# A minibinder against a YjgF-like protein: a ranked series of variants

The starting design is a helical minibinder of 83 residues that sits against surface loops of its target, a YjgF-like protein. All structures and outcomes here are model predictions, and experiments might show different effects on binding.

Target sequence: MSLSFVSTPDAPAAVGPYNQAVKVGNLLFASGSLGIDPATGKLVDGGLEAQTKQALRNLKTIIEAGGATIDKVVKTTVFLADMNDFATMNAIYSEFFGGHKPARSAVQVARLPLDGRFEIECIVSLA

Starting design: SKLAKEMEKKLGGMSSDEIKAYYEKNFDKSLEYAEVYGERHGLSGEYLLLAHMQVLEEPEGFDQLSPLIQEALRDINKNLGRR

Backbone model:
Amino acid sequence: MSLSFVSTPDAPAAVGPYNQAVKVGNLLFASGSLGIDPATGKLVDGGLEAQTKQALRNLKTIIEAGGATIDKVVKTTVFLADMNDFATMNAIYSEFFGGHKPARSAVQVARLPLDGRFEIECIVSLA
Amino acid sequence: SKLAKEMEKKLGGMSSDEIKAYYEKNFDKSLEYAEVYGERHGLSGEYLLLAHMQVLEEPEGFDQLSPLIQEALRDINKNLGRR
Repeated sequence: MSLSFVSTPDAPAAVGPYNQAVKVGNLLFASGSLGIDPATGKLVDGGLEAQTKQALRNLKTIIEAGGATIDKVVKTTVFLADMNDFATMNAIYSEFFGGHKPARSAVQVARLPLDGRFEIECIVSLA
Repeated sequence: SKLAKEMEKKLGGMSSDEIKAYYEKNFDKSLEYAEVYGERHGLSGEYLLLAHMQVLEEPEGFDQLSPLIQEALRDINKNLGRR
């Protein structure tokens, strides 16, 4: 089963030894997305709320560049800098998926890249 | 800036592998250097440093960077005497 790779200039560039996403068989594995403006590489202003919206936008861009749609997401992993942000994150996440409910883990971490507030990775069905 | 000129003297003439090794070994100073260009171009200096390290290793990745990052890397390379 061969690998294929997702790369789009419309999402934050992969600036390390990783790809925006990797496809194998009928699955797409998306790298974690932060609330980064793809053009500047800066975290967007507006804290957890703005960063969550931008990160989900970046994730959607990667999923679509891979030939899938967000209603095919099977698993998400959410990383929070502070679990006290869960309710705010959860409301934005729920609106983004519009009734679709992937499997999910949500955890607090010691620190995220760029001191971000939110990061999300996912696995998507291509079938 | 004085730091940028100093760094450009030090890094000018180095190969891609040598510059990348310098960045890895001297990350904090290299971040200060990249922050000069980040401020000039409206970019995260850390993101710009990582982007430069990536394309020093894999030059074909340049085309996948945003236009703003491409412009900033061209500016850095010009001041390092590189294309």

The binder's helix 4 supplies much of the interface. Its Glu46 rests against target Leu114, Leu50 against target Val15, and Gln54 against target Val15 and Gly16. Tyr47, on the same helix, hydrogen-bonds to the backbone of target Ala13 and contacts target Val15 and Gly41.

In the preceding binder loop, Leu43 leans on target Thr40, while Ser44 pairs backbone to backbone with that threonine and touches target Lys42. Farther along the binder, Gln64 hydrogen-bonds to target Ser7, and Ser66 and Leu68 meet target Ala39. Each step mutates the incumbent, the best design so far, and is compared with it.

## The binder loops and their neighbours

Step 1 makes L65V at a binder loop position where leucine only grazes target Ala13. The variant scores below the incumbent. It has no reliable bound pose, so contacts cannot explain the drop; the shorter, branched valine may support the loop less well.

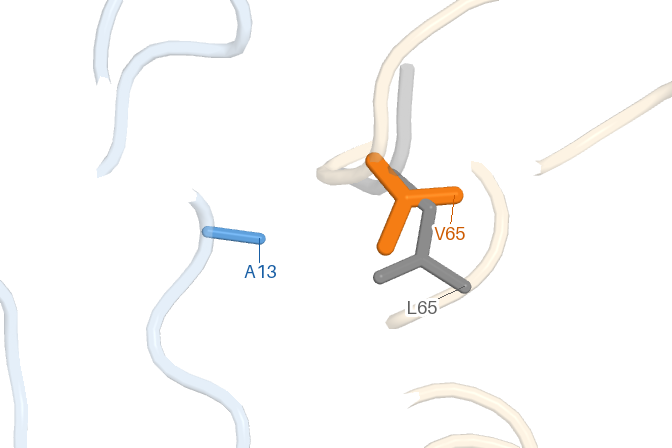
L65V near target Ala13, with the old side chain in gray, the new one in orange and target residues in blue. Throughout, dashed lines are the polar contacts of just the one model drawn; the text follows the consensus of the predictions, so the two can differ.

Step 2 is G42W. Binder Gly42 lies in a loop, in faint contact with target Thr40 and Lys42. Tryptophan scores far below the incumbent, and the binder's placement becomes uncertain. Glycine permits backbone angles that other residues resist, so either strain or the bulky ring could be responsible.

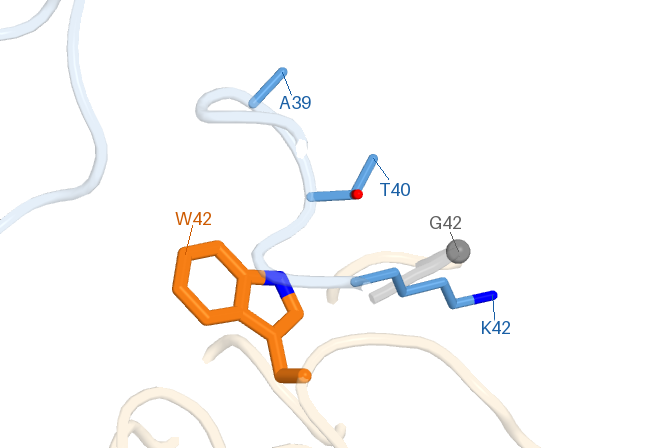
G42W laid onto the incumbent's pose, with target Ala39, Thr40 and Lys42.

Step 3 combines E46D and A51G in binder helix 4, where Glu46 contacts target Leu114 and Ala51 brushes target Val15. The pair scores far below the incumbent and yields no dependable pose. Both mutations shorten a side chain and lower helix propensity, but their effects cannot be separated.

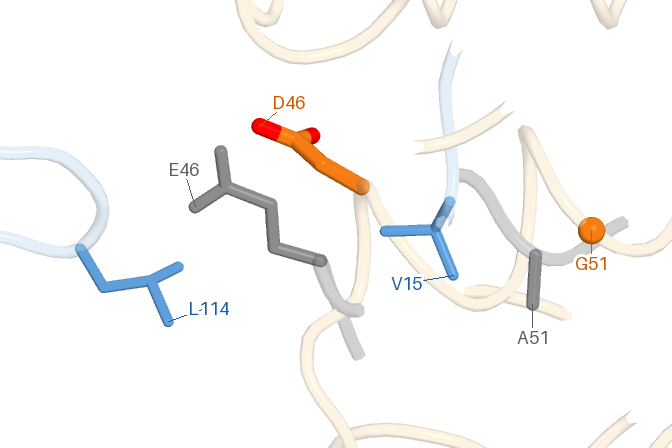
E46D and A51G superimposed on the incumbent's pose, with target Val15 and Leu114.

Step 4 pairs L43S with Q64A. Binder Leu43 rests on target Thr40, and Gln64, in helix 5, hydrogen-bonds to target Ser7. This variant scores far below the incumbent, with its docking unresolved. Serine offers less nonpolar surface and alanine cannot make the side-chain hydrogen bond, so either could contribute.

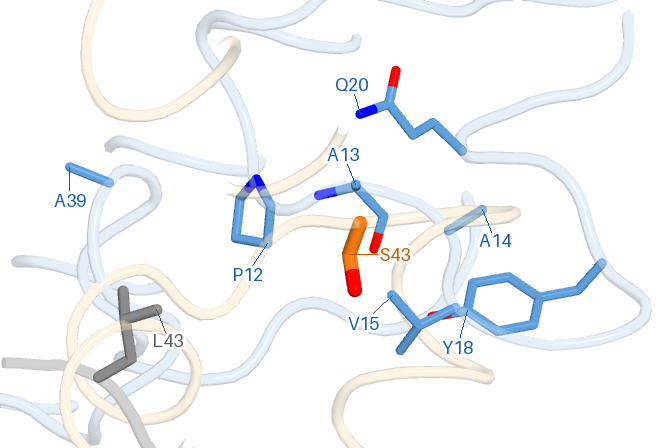
L43S laid onto the incumbent's pose, with target residues including Ala13, Val15 and Ala39.

Step 5 introduces S66P in a binder loop, where serine lies against target Ala39 and hydrogen-bonds to its backbone. Proline scores below the incumbent. No trustworthy pose emerges, but proline has neither a hydroxyl nor a backbone NH and presumably gives up that bond.

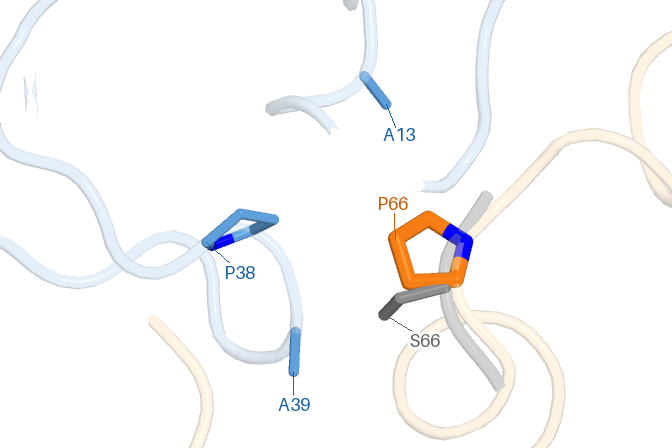
S66P with target Ala13, Pro38 and Ala39.

Step 6 tries S66L, replacing the same binder serine beside target Ala39. The result is far below the incumbent, without a settled pose. Loss of the hydroxyl would fit both substitutions here, and leucine may also crowd the target loop.

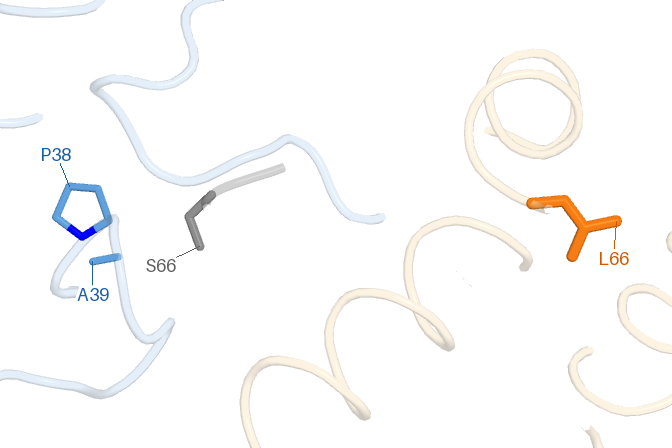
S66L overlaid on the incumbent's pose, with target Pro38 and Ala39.

Step 7 makes L43H alone, at the binder loop's contact with target Thr40. Histidine scores far below the incumbent, and the complex cannot be modelled with confidence. A flat, polar ring may be a poor substitute for an aliphatic group next to the threonine's methyl.

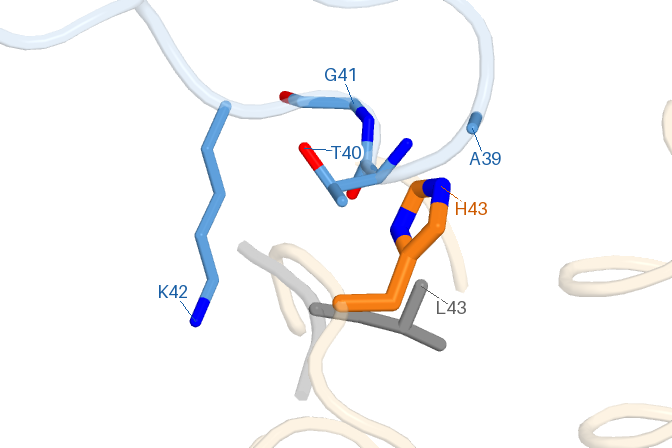
L43H with target Ala39, Thr40, Gly41 and Lys42.

## Helices 5 and 6

Step 8 joins Q64S and I69S. Binder Gln64 bonds to target Ser7, while Ile69, in helix 6, just reaches target Ala39. Together they score far below the incumbent, which is still the starting design. The pose is uncertain; serine may be too short at position 64, or losing isoleucine may loosen the binder's own packing.

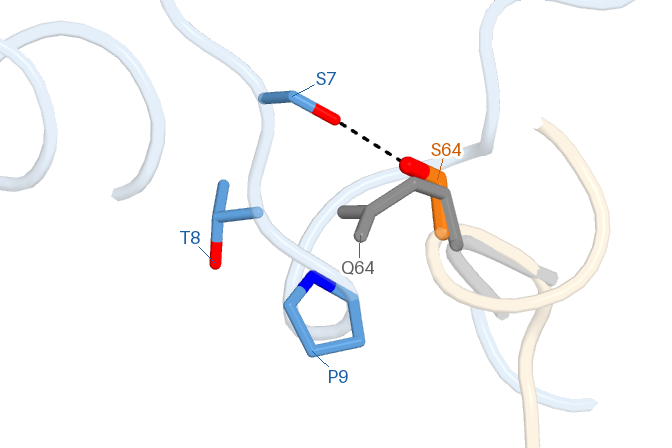
Q64S with target Ser7, Thr8 and Pro9.

Step 9 places G61R in binder helix 5, where glycine has no consistent contact with the target. The variant scores above the incumbent and replaces it. Arg61 hydrogen-bonds to the backbones of target Gly16 and Tyr18, and to target Asn19. Elsewhere, binder Tyr47 gains contact with target Ile36, and binder Gln64 loses its bond to target Ser7. Arginine's length and hydrogen-bond donors probably let it reach loop carbonyls that glycine leaves unused.

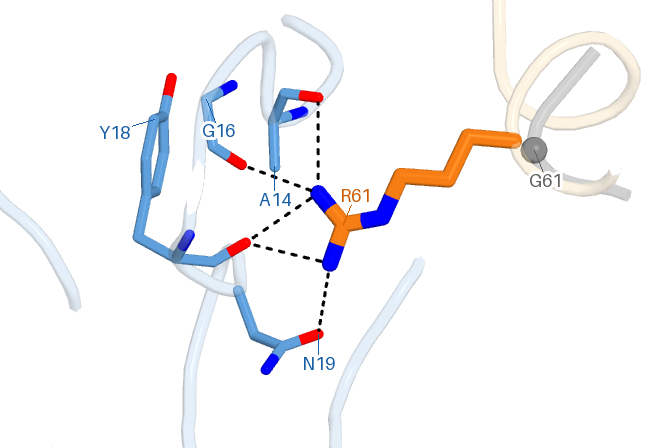
G61R with target Ala14, Gly16, Tyr18 and Asn19.

## Helix 4 and the preceding loop

Step 10 applies L43I and Y47K to the Arg61 incumbent. Binder Leu43 touches target Thr40; binder Tyr47 bonds to the target's Ala13 backbone and lies against its Val15, Ile36 and Gly41. The combination scores far below the incumbent and has no reliable pose. Losing the aromatic ring is a plausible cause, though isoleucine's share is unknown.

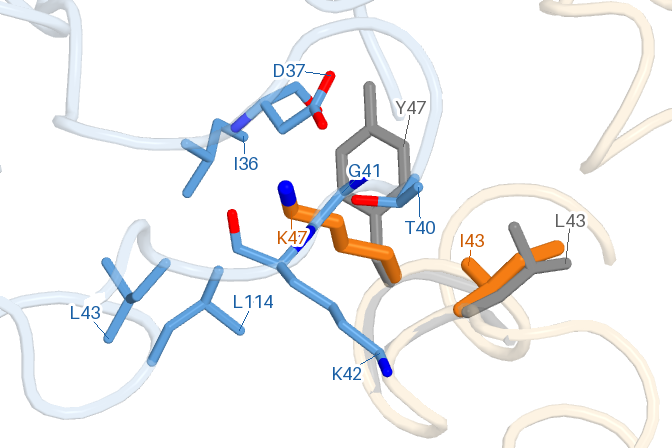
Y47K and L43I laid onto the incumbent's pose, with target residues including Ile36, Thr40 and Gly41.

Step 11 is L48V, at a position in binder helix 4 that makes no lasting target contact. Valine scores far below the incumbent. It too stays clear of the target, yet binder Tyr47 loses target Ile36 and binder Gln54 loses target Val15. Leu48 therefore seems to act indirectly, perhaps by holding the helix in position.

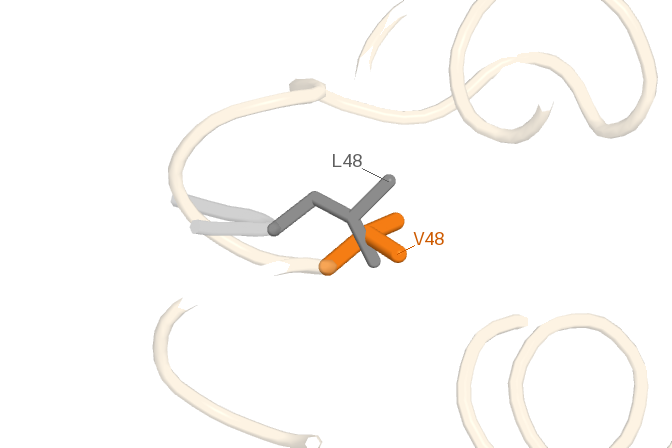
L48V, with no target residue near enough to be drawn.

Step 12 combines G42Y and Y47L. Binder Gly42 skims target Thr40 and Lys42, and binder Tyr47 engages target Ala13, Val15, Ile36 and Gly41. The variant lands far below the incumbent, with no clear docking arrangement. Added bulk in the loop and removal of the ring and hydroxyl at position 47 are both possible causes.

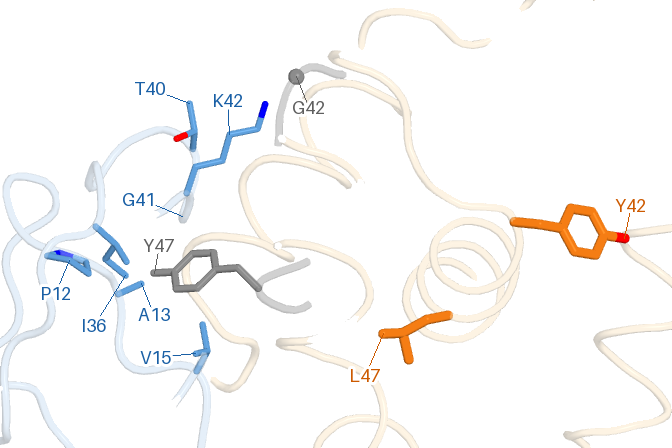
Y47L and G42Y superimposed on the incumbent's pose, with target residues including Ala13, Val15, Ile36 and Lys42.

Step 13 makes L50F and R61K. Binder Leu50 sits against target Val15, and binder Arg61 bonds to target Gly16, Tyr18 and Asn19. This pair scores far below the incumbent. Phe50 keeps the Val15 contact, whereas Lys61 only brushes Gly16 and Tyr18. The missing hydrogen bonds suggest that lysine's amine cannot replace the broad guanidinium group, although phenylalanine may carry a cost too.

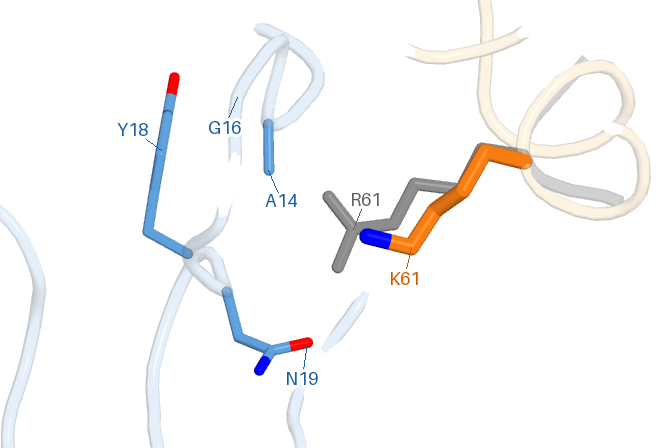
R61K with target Ala14, Gly16, Tyr18 and Asn19.

Step 14 tests L43V, again where the binder loop leans on target Thr40. Valine scores above the incumbent and is carried forward with Arg61. It touches the same threonine, so the contacts do not explain the gain. Alongside the other substitutions here, it suggests that a compact nonpolar side chain fits this loop.

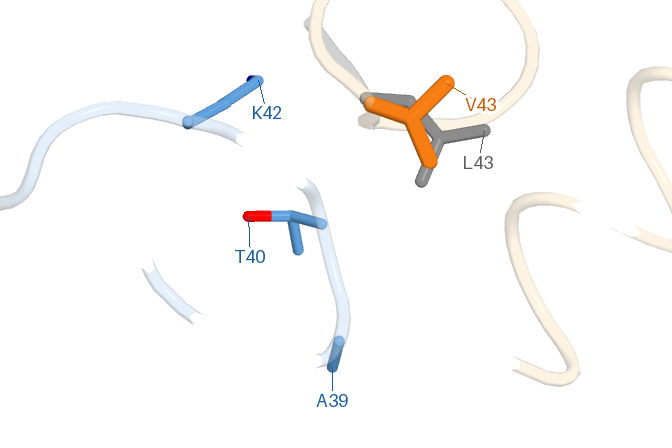
L43V with target Ala39, Thr40 and Lys42.

## Around the target's Gly16 and Thr40 loops

Step 15 reverses a charge with D63K in binder helix 5, where aspartate has no regular partner on the target. The variant scores about level with the incumbent and is not kept. Lysine finds no partner either, consistent with a position that lies outside the interface.

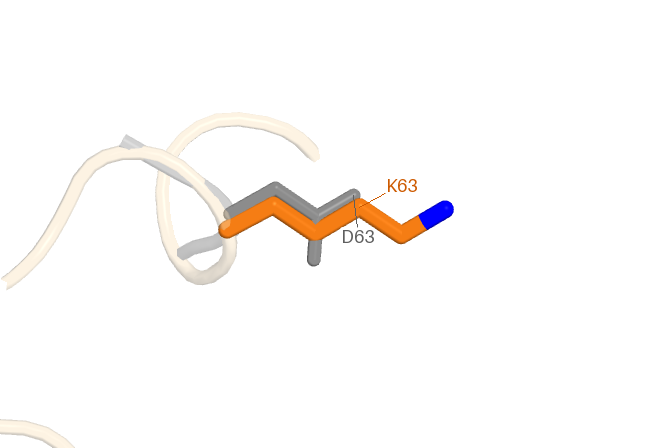
D63K, with no target residue within drawing distance.

Step 16 is R61Y. In this incumbent, binder Arg61 hydrogen-bonds to the backbones of target Gly16 and Tyr18. Tyrosine scores far below the incumbent. It instead rests on target Ala14 and bonds to that backbone, while binder Gln64 regains target Ser7 and binder Gln54 stops packing against target Gly16. Like lysine, tyrosine apparently cannot bridge the loop as arginine does.

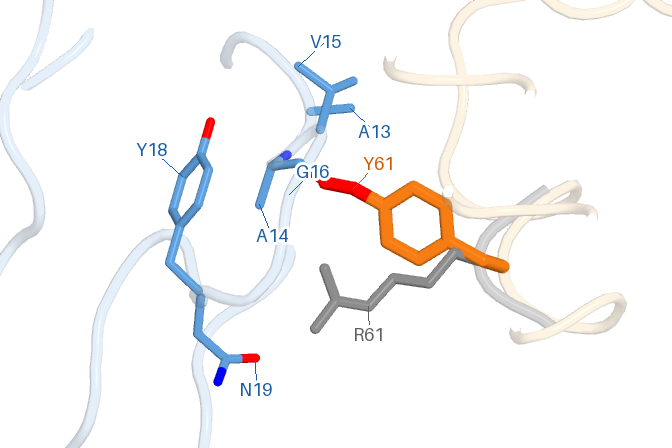
R61Y with target residues including Ala14, Gly16, Tyr18 and Asn19.

Step 17 couples Q54T with D63K. Binder Gln54, in helix 4, currently contacts target Val15 and Gly16 and bonds to the Gly16 backbone; binder Asp63 has no steady partner. The pair scores above the incumbent, and both mutations are kept. Thr54 retains the Val15 contact and the Gly16 hydrogen bond, while Lys63 remains off the target. Since D63K alone makes little difference, Q54T probably supplies the gain, perhaps by making the same bond with a less flexible side chain.

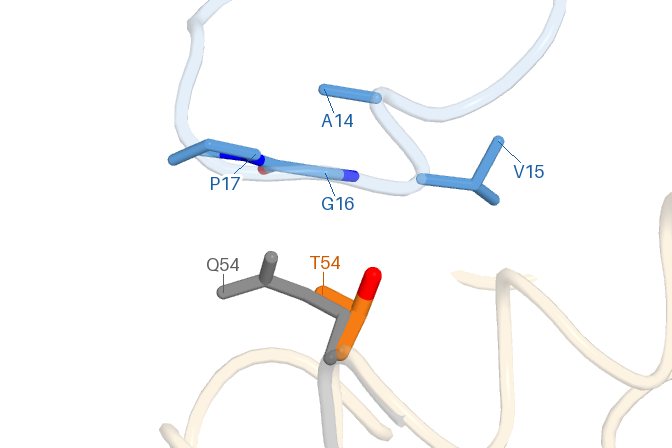
Q54T with target Ala14, Val15, Gly16 and Pro17.

Step 18 makes Y47E alone, replacing the binder tyrosine that bonds to the target's Ala13 backbone and contacts its Val15, Ile36 and Gly41. Glutamate scores far below the incumbent. It touches target Gly41 and Leu114 but loses the other partners. A charged carboxylate likely suits this nonpolar patch poorly, and every replacement tried here lacks tyrosine's ring and hydroxyl.

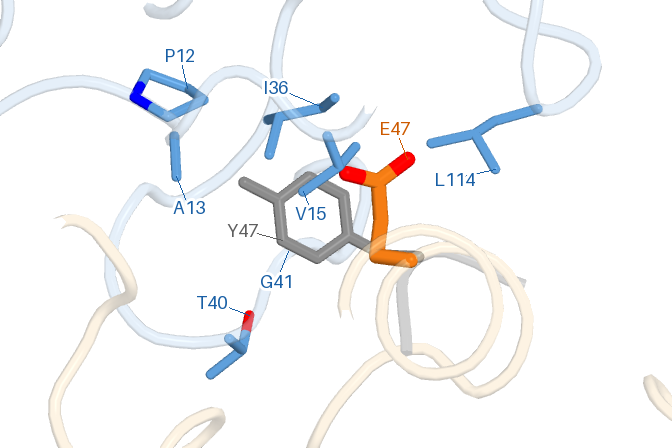
Y47E with target residues including Ala13, Val15, Ile36, Gly41 and Leu114.

Step 19 applies G42W to the current incumbent, whose Gly42 lightly touches target Thr40 and Lys42. The variant scores far below the incumbent and cannot be placed reliably. The mutations gathered since step 2 do not appear to make this loop tolerant of a large ring.

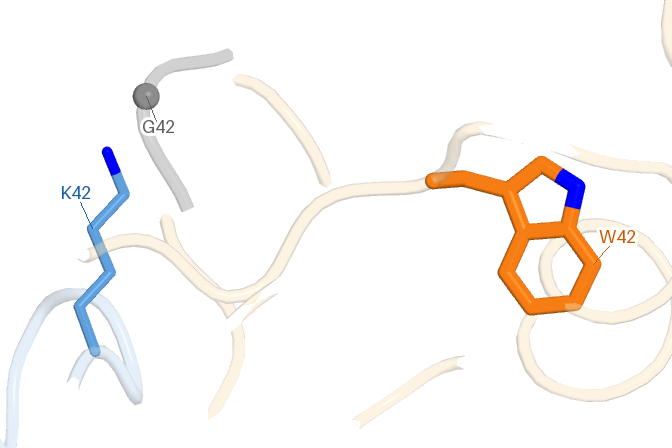
G42W laid onto the incumbent's pose, with target Lys42.

## The whole interface

The best design is the variant from step 17, carrying L43V, Q54T, G61R and D63K. It scores far above the starting design, and its interface is predicted with confidence.

Final design: SKLAKEMEKKLGGMSSDEIKAYYEKNFDKSLEYAEVYGERHGVSGEYLLLAHMTVLEEPERFKQLSPLIQEALRDINKNLGRR

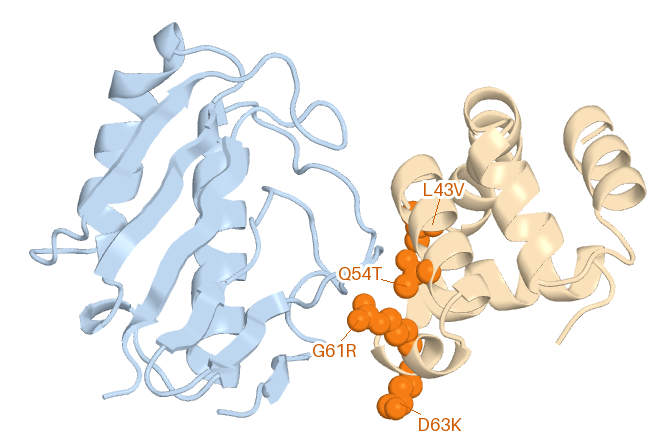
The whole final complex, with the target in pale blue, the binder in pale orange and side chains that differ from the start as orange spheres.

This target site consists of loops, and the predictions favor a binder that hydrogen-bonds to their backbone while covering nearby nonpolar side chains. At binder position 47 they favor tyrosine, whose ring covers target Val15 and Ile36 and whose hydroxyl can reach the Ala13 backbone. At position 61 they favor arginine, spanning target Gly16, Tyr18 and Asn19. Compact side chains appear to suit two other binder positions: valine at 43 against target Thr40, and probably threonine at 54 against target Val15 and Gly16.

The favored design also keeps binder Ser44 and Ser66 bonded to the backbones of target Thr40 and Ala39. Binder Glu46, Leu50 and Leu68 lie against target Leu114, Val15 and Ala39 respectively, though none of these three is tested alone. Binder position 63 tolerates either charge.

Within the binder, the predictions argue against large rings in place of Gly42, histidine at 43, glutamate at 47, tyrosine at 61, and proline or leucine at 66. They also favor keeping Leu48 and Leu65 over valine, because residues with little or no target contact may still hold the contacting ones in place.